Side-chain replacements in a nanobody against a Bacteroidales ABM domain-containing protein

The starting design was a 120-residue nanobody, modelled with all three CDR loops against the helices and strands of an ABM domain-containing protein from Bacteroidales. All structures and binding outcomes here were predicted in silico, and none was measured. Numbering is sequential along each chain and follows no antibody scheme.

Target sequence: MIVITRNMKVAKDFTNRVIEDLSHPSAVSKAEGFIRRDVLINRDAEDFDIIKMIIYWENKESLTKWHGSKEHQQGHIERHKQQKESGKEPINRKALNLTIEEYEVVYSLLAE

Starting nanobody: QVQLVESGGGMVQPGGSLRLSCAASGFPIFIYFMSWVRRAPGKGPEWVSVIDDFFDDTSYADSVEGRFTISRDNAKNTLYLQMNSLKPEDTALYYCARQNSYDDDSPQYWGQGTQVTVSS

Co-folded model of the target and the binder:
Amino acid sequence: MIVITRNMKVAKDFTNRVIEDLSHPSAVSKAEGFIRRDVLINRDAEDFDIIKMIIYWENKESLTKWHGSKEHQQGHIERHKQQKESGKEPINRKALNLTIEEYEVVYSLLAE
Amino acid sequence: QVQLVESGGGMVQPGGSLRLSCAASGFPIFIYFMSWVRRAPGKGPEWVSVIDDFFDDTSYADSVEGRFTISRDNAKNTLYLQMNSLKPEDTALYYCARQNSYDDDSPQYWGQGTQVTVSS
Repeated sequence: MIVITRNMKVAKDFTNRVIEDLSHPSAVSKAEGFIRRDVLINRDAEDFDIIKMIIYWENKESLTKWHGSKEHQQGHIERHKQQKESGKEPINRKALNLTIEEYEVVYSLLAE
Repeated sequence: QVQLVESGGGMVQPGGSLRLSCAASGFPIFIYFMSWVRRAPGKGPEWVSVIDDFFDDTSYADSVEGRFTISRDNAKNTLYLQMNSLKPEDTALYYCARQNSYDDDSPQYWGQGTQVTVSS
């Protein structure tokens, strides 16, 4: 099991726009080896929020297969089209302070 | 194993065009920031362009904006740099890099580079 994290530090007035853009249904929910995707927020700081998207995959092969798939490409094309038609300004990627990390899950304790 | 292999360099006259390719293996290029960096003779590395992981949002150095276009094909796991209206100052060894952030000054993974030479 692997985990991809997308870690963001955003100004408070930008937070709701970022959460809205990350919180949507996706064809990835049907992909083989996809487990879960969470969007997390920490609001403790006065002038910024921390947002994490945490994505769980059974293995790296499944992750790679999804990202190379036509279903993934088509979803990306459709979201780009919807963004353009919305008339909203695109999210400034520099304003996200985005970092990406990859982890192997070495232990899980589950509720009984 | 993460591997990046650049190709498509060569000699071209000023005003000409080239398309560079970067074949990636061991990871899907979509989940990272992917960039082009160049090293001119006797100079340090110069960032050229970056494409982000999620929205295909692109950024360019001022010196190449309007002339160069970064893109990727996720099905082929390949990054591209289309270079138009080439100038002698574009002469350099061109690398692709995997970055964990937009402003990653020291990417862990680089290719071996492909040479671009612009001269009459």

In CDR1, P28 lay against target L63 and T64, F30 against target H67, H72 and H76, and I31 against target I4 and H67. Binder Y32 and F33 both covered target I100, and Y32 hydrogen-bonded to target E102. In CDR2, D52, F55 and D57 gathered around target R93, D53 formed a salt bridge with target R6, and F54 reached target L22 and M53. In CDR3, N100 paired backbone to backbone with target I100, while S101 and Y102 met target T99 and K94, respectively.

Each step made replacements in the binder and was compared with the baseline, the best design up to that point.

Step 1, F30→W, was predicted to weaken binding and was dropped. Phenylalanine had rested against target H67, H72 and H76, whereas the tryptophan variant could not be placed reliably. The larger indole may have been too bulky for this histidine cluster.

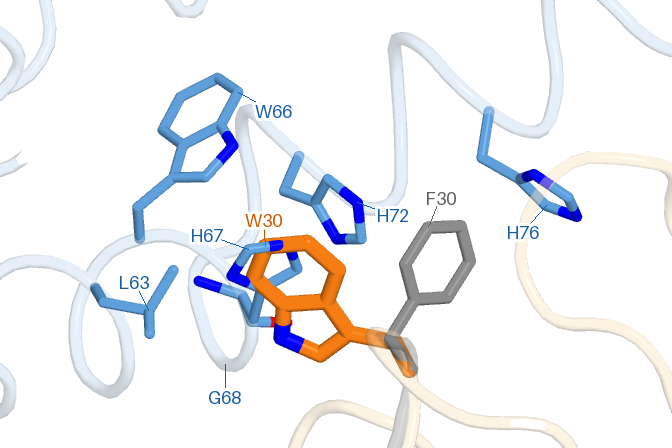
F30→W laid onto the earlier pose near target H67, H72 and H76, with the old side chain gray, the new one orange and target residues blue. Dashes in these pictures mark polar contacts in a single prediction; only those that persist from model to model count as bonds in the text.

In step 2, Y102→R improved predicted binding and entered the baseline. Both side chains lay against target K94, so the contacts did not explain the gain. A flexible arginine may have fitted this spot better than a ring, despite sharing the lysine's positive charge.

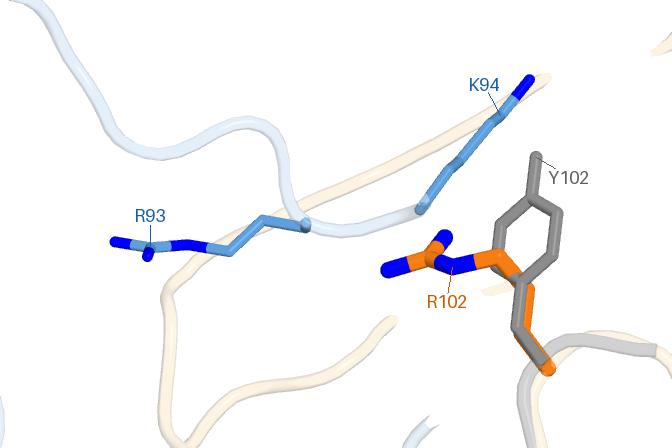
Y102→R beside target R93 and K94.

Step 3, D104→P, was predicted to be neutral and was not kept. Neither residue made lasting contact with the target, which may be why removing a charge and restricting the backbone mattered little.

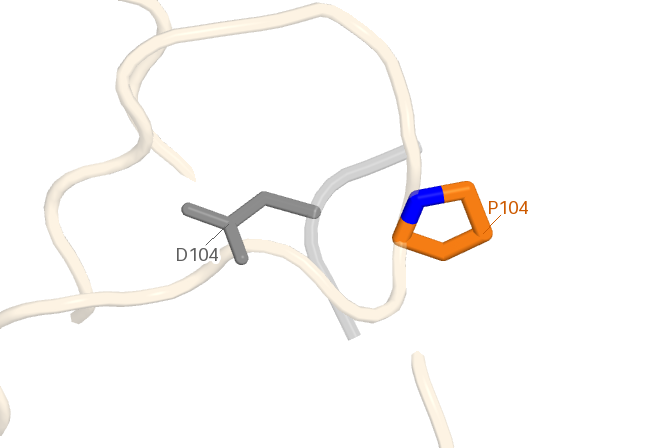
D104→P with the old binder laid onto the new pose and no target residue near enough to draw.

Step 4, F30→M + Y32→L, gave a far poorer predicted binder, and the baseline stood. The variant had no dependable pose. It lacked both the ring facing the target histidines and the tyrosine covering target I100, and leucine has no hydroxyl to bond with target E102. Either loss could have contributed.

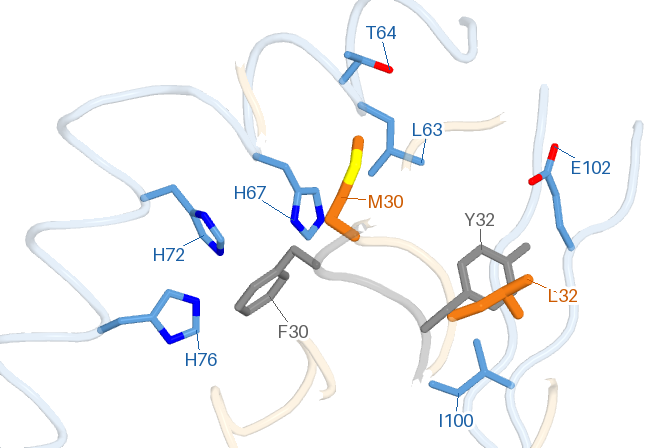
F30→M + Y32→L near target H67, H72, H76, I100 and E102.

With F30→L + I31→T in step 5, predicted binding was greatly reduced, and the pair was discarded. Binder I31 had touched target I4 and H67, next to the histidine contacts of binder F30. A smaller, polar threonine might suit that patch poorly, but the new pose was uncertain and the two effects could not be separated.

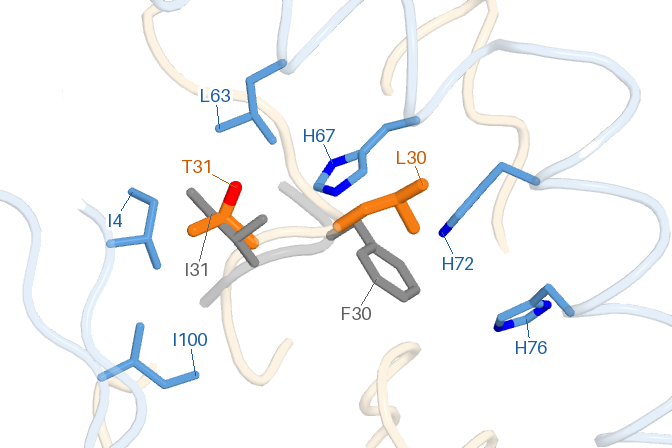
F30→L + I31→T near target I4, H67, H72 and H76.

Step 6, D52→Q + N100→Q, was predicted to strengthen binding, and both replacements were carried forward. In the baseline, binder D52 only grazed target R6 and L98, whereas Q52 settled against target I100. Binder Q100 kept the hydrogen bonds that asparagine had made to the backbone of target I100. The added packing may have helped, although neither replacement was tested alone.

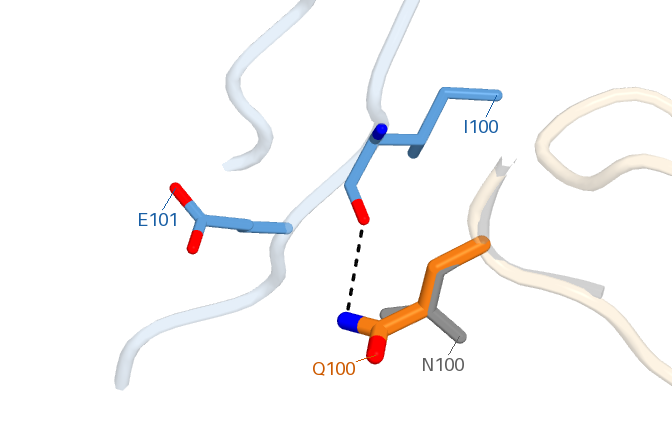
N100→Q beside target I100 and E101.

In step 7, Y32→A + S101→T made the nanobody much less likely to bind, by the model, and was rejected. No trustworthy pose emerged. Alanine removed the ring on target I100 and the hydroxyl bonded to target E102, while threonine added a branch where serine had brushed target L98 and T99. As in step 4, loss of the tyrosine was a plausible but unisolated cause.

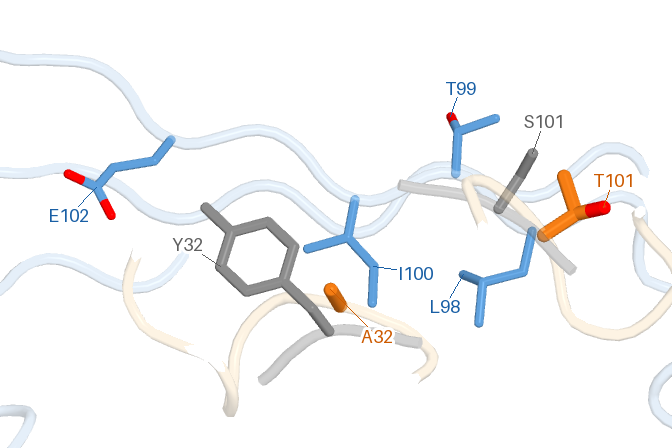
Y32→A + S101→T near target L98, T99, I100 and E102.

Step 8, S101→G, reduced predicted binding, so serine stayed. Glycine made the same light contact with target L98 and T99, but neighbouring binder Q100 lost a hydrogen bond to the backbone of target I100. The extra flexibility may have loosened CDR3 along the target strand.

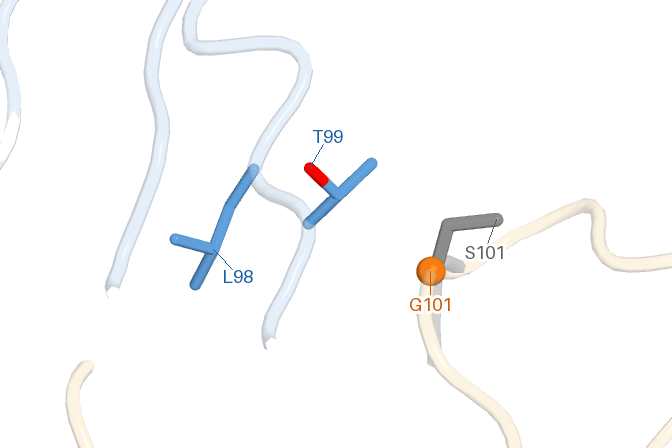
S101→G beside target L98 and T99.

After F30→N in step 9, predicted binding was essentially unchanged, and the baseline kept phenylalanine. Asparagine gave up contact with target H72 and H76 but stayed against H67, hydrogen-bonding to its side chain and backbone. Binder I31 also gained contact with target L63. Histidines accept both aromatic and polar partners, so the new bonds may have offset the lost ring.

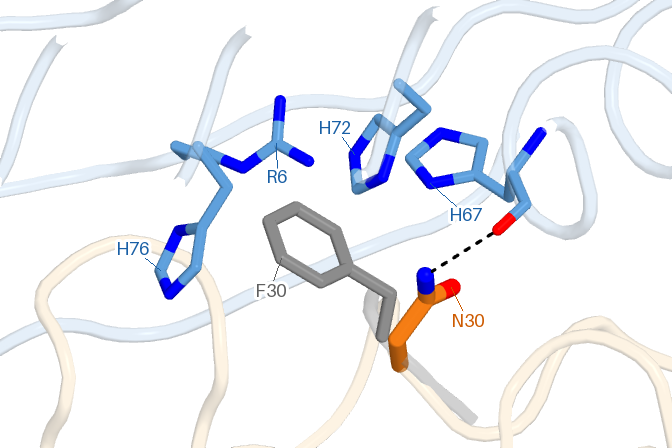
F30→N near target R6, H67, H72 and H76.

Step 10, F30→E + D57→E, was predicted to be neutral and was not adopted. Binder E30 hydrogen-bonded to target H67 and H72 and lay against the latter, again apparently trading ring contacts for polar ones. Binder E57 stayed on target R93 as aspartate had, preserving the negative charge there. Binder I31 exchanged its contact with target I4 for one with L63.

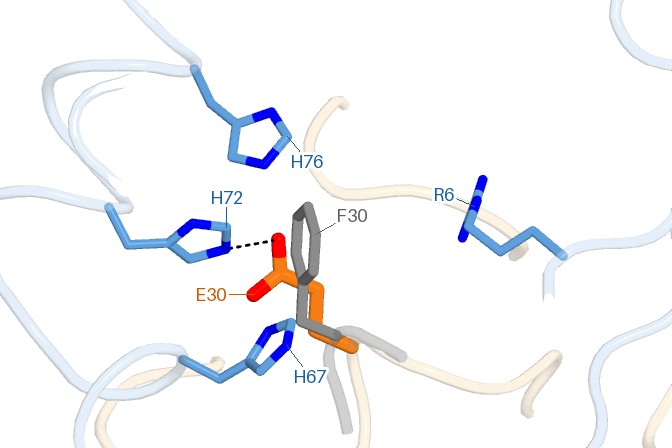
F30→E near target R6, H67, H72 and H76.

Step 11, Q100→N + R102→Y, gave a poorer predicted binder, so these two starting residues were not reinstated. Tyrosine hydrogen-bonded to target K94 and removed the like charge beside it, while asparagine kept the backbone pairing with target I100 but lost a further bond to that backbone. The result agreed with step 2, despite tyrosine's attractive contacts, although the asparagine may also have contributed.

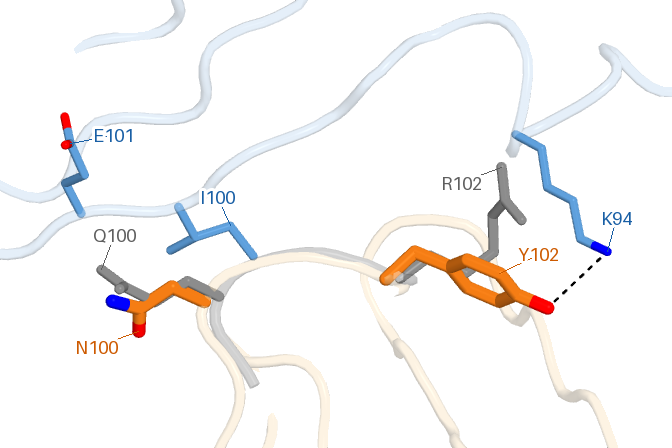
Q100→N + R102→Y beside target K94, I100 and E101.

In step 12, F30→S + F33→I was predicted to be strongly deleterious and was set aside. Serine hydrogen-bonded to target H67 without covering the histidine cluster, and isoleucine held target I100 but no longer reached L98. New contacts of binder F54 with target M8 and L98, and of binder F55 with target D21, did not compensate. Removing both rings may have left CDR1 fitting too loosely.

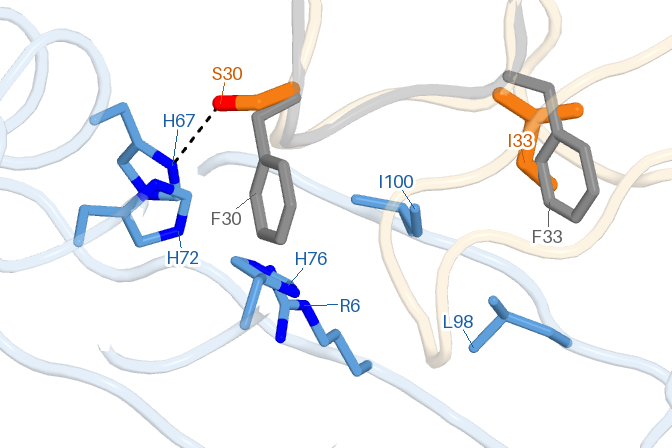
F30→S + F33→I near target H67, H72, H76, L98 and I100.

Step 13, Q52→E + D56→G, made binding more likely, by the model, and became the baseline. Binder position 52 shifted from target I100 to L98. At position 56, aspartate had skimmed target H80 and R93, and glycine skimmed only R93. Binder I31 gained a backbone hydrogen bond to target R6, while binder F55 lost its packing against target R93. Glycine may have let CDR2 resettle, and glutamate may have suited the nearby arginines, but their shares were not separable.

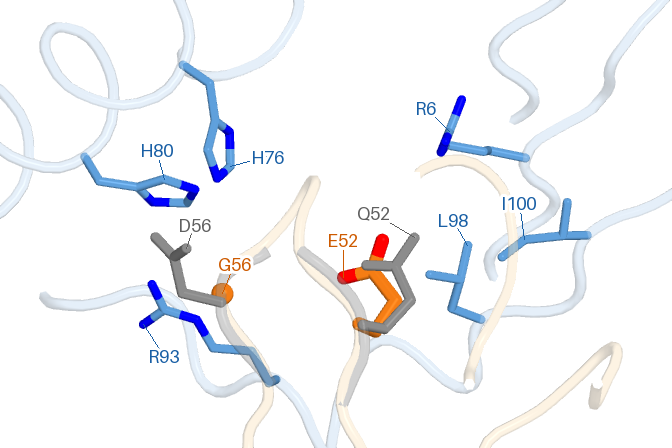
Q52→E + D56→G near target R6, H80, R93, L98 and I100.

In step 14, D57→R was predicted to weaken binding sharply and was dropped. Aspartate had lain against target R93, and the arginine variant found no reliable placement. Charge repulsion was a likely cause, consistent with the tolerance of glutamate in step 10.

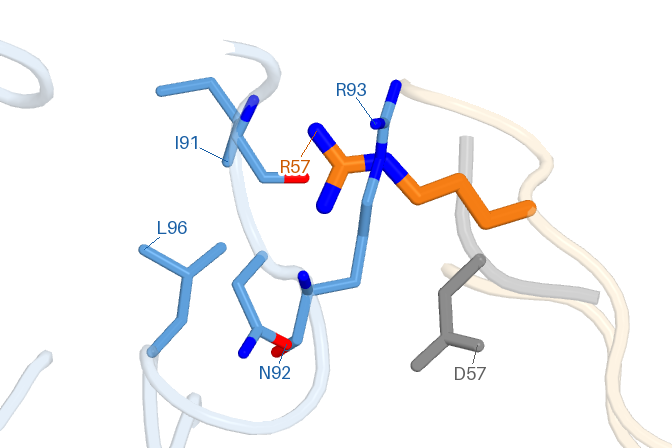
D57→R laid onto the earlier pose near target N92, R93 and L96.

Step 15, I31→A + F54→Y, greatly reduced predicted binding and was not retained. Binder I31 had contacted target I4, R6 and H67, and binder F54 had nestled among target R6, L22, M53 and R79. Alanine may have left a gap, or the tyrosine hydroxyl may have been unwelcome in a partly nonpolar pocket. The pose was too uncertain to tell.

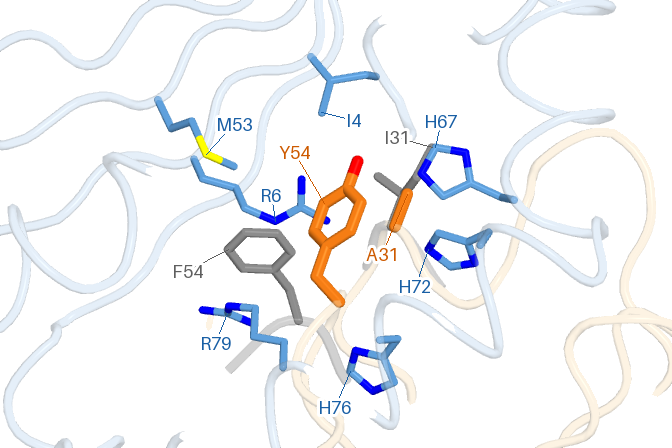
I31→A + F54→Y laid onto the earlier pose near target I4, R6, M53, H67 and R79.

With R102→W in step 16, the nanobody was a far poorer predicted binder, and arginine stayed. Arginine had run alongside target K94, while the tryptophan variant could not be positioned with confidence. Together with the tyrosine results, this suggested that the site favored a slender, flexible side chain over a bulky ring.

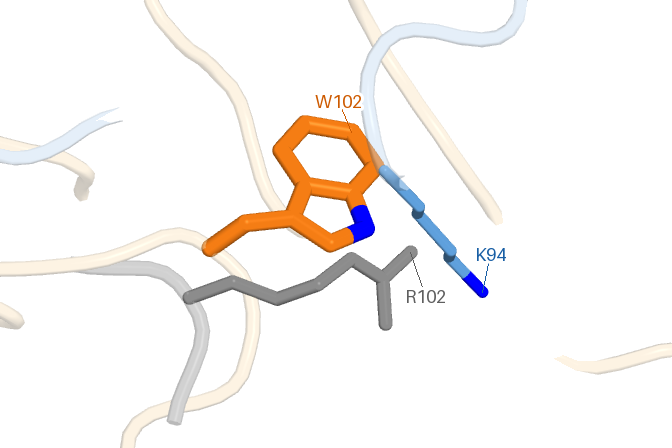
R102→W beside target K94.

Step 17, I31→L + F54→Y, was predicted to be strongly deleterious, leaving the baseline in place. No clear pose showed what became of the old contacts with target I4 and H67 or with the pocket around target L22 and M53. Leucine preserved size and hydrophobicity, which cast suspicion on the tyrosine shared with step 15, but its different branching could also have mattered.

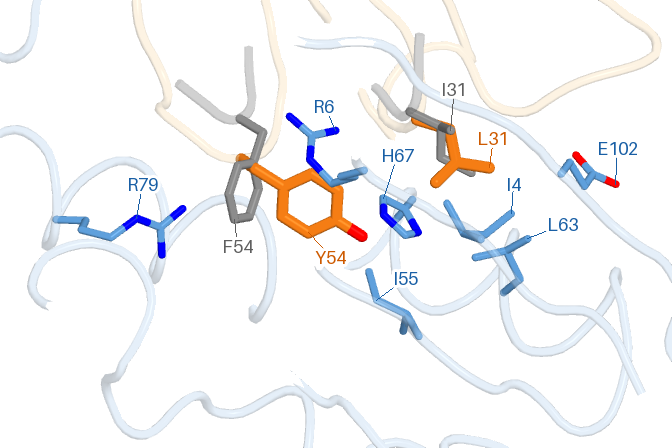
I31→L + F54→Y near target I4, R6, H67 and R79.

In step 18, F30→V + D57→T made binding much less likely, by the model, and was rejected. Valine reached target H67 and H72 but not H76, and uncharged threonine made only glancing contact with target R93. Binder I31 lost its backbone bond to target R6 and binder F54 its packing against target R79, although binder D53 gained a hydrogen bond to target H76. Losing the acid may have mattered, as in step 14, but valine could not be ruled out.

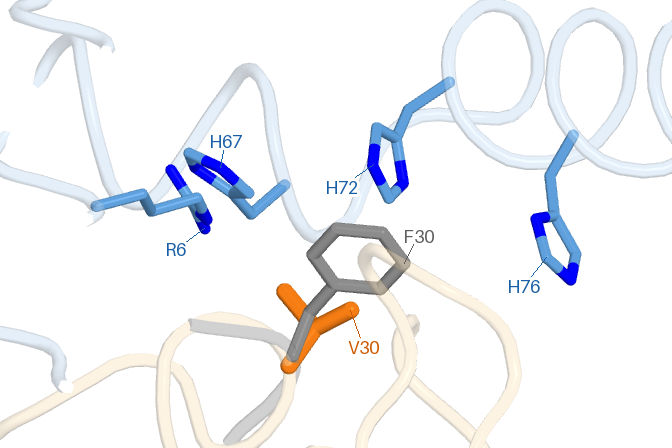
F30→V near target R6, H67, H72 and H76.

The best design overall was the baseline from step 13, carrying D52→E + D56→G + N100→Q + Y102→R. It was a far better predicted binder than the starting design, with a moderately confident modelled interface.

Final nanobody: QVQLVESGGGMVQPGGSLRLSCAASGFPIFIYFMSWVRRAPGKGPEWVSVIEDFFGDTSYADSVEGRFTISRDNAKNTLYLQMNSLKPEDTALYYCARQQSRDDDSPQYWGQGTQVTVSS

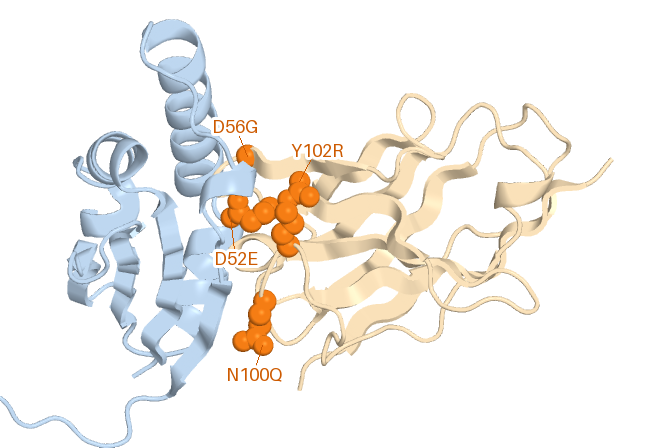
The whole final complex, with the target pale blue, the binder pale orange and side chains that differ from the start as orange spheres.

The predictions favored a binder that kept its nonpolar and aromatic contacts: I31 on target I4 and H67, Y32 on target I100 with a hydrogen bond to E102, F33 on target L98 and I100, and F54 on target L22 and M53. Every variant altering these was far poorer, though each carried two replacements. Binder P28 and F55 added nonpolar contacts but were never varied. Facing the target histidines, binder position 30 accepted phenylalanine or the hydrogen-bonding asparagine or glutamate.

In CDR2, the model favored an acid at position 57 beside target R93, and glutamate at 52 together with glycine at 56. In CDR3, it favored Q100 bonded to the backbone of target I100, serine at 101, and arginine at 102 beside target K94. The clearest choices to avoid for predicted binding were tryptophan at 30, arginine at 57, glycine at 101 and large aromatic rings at 102, with tyrosine at 54 also suspect.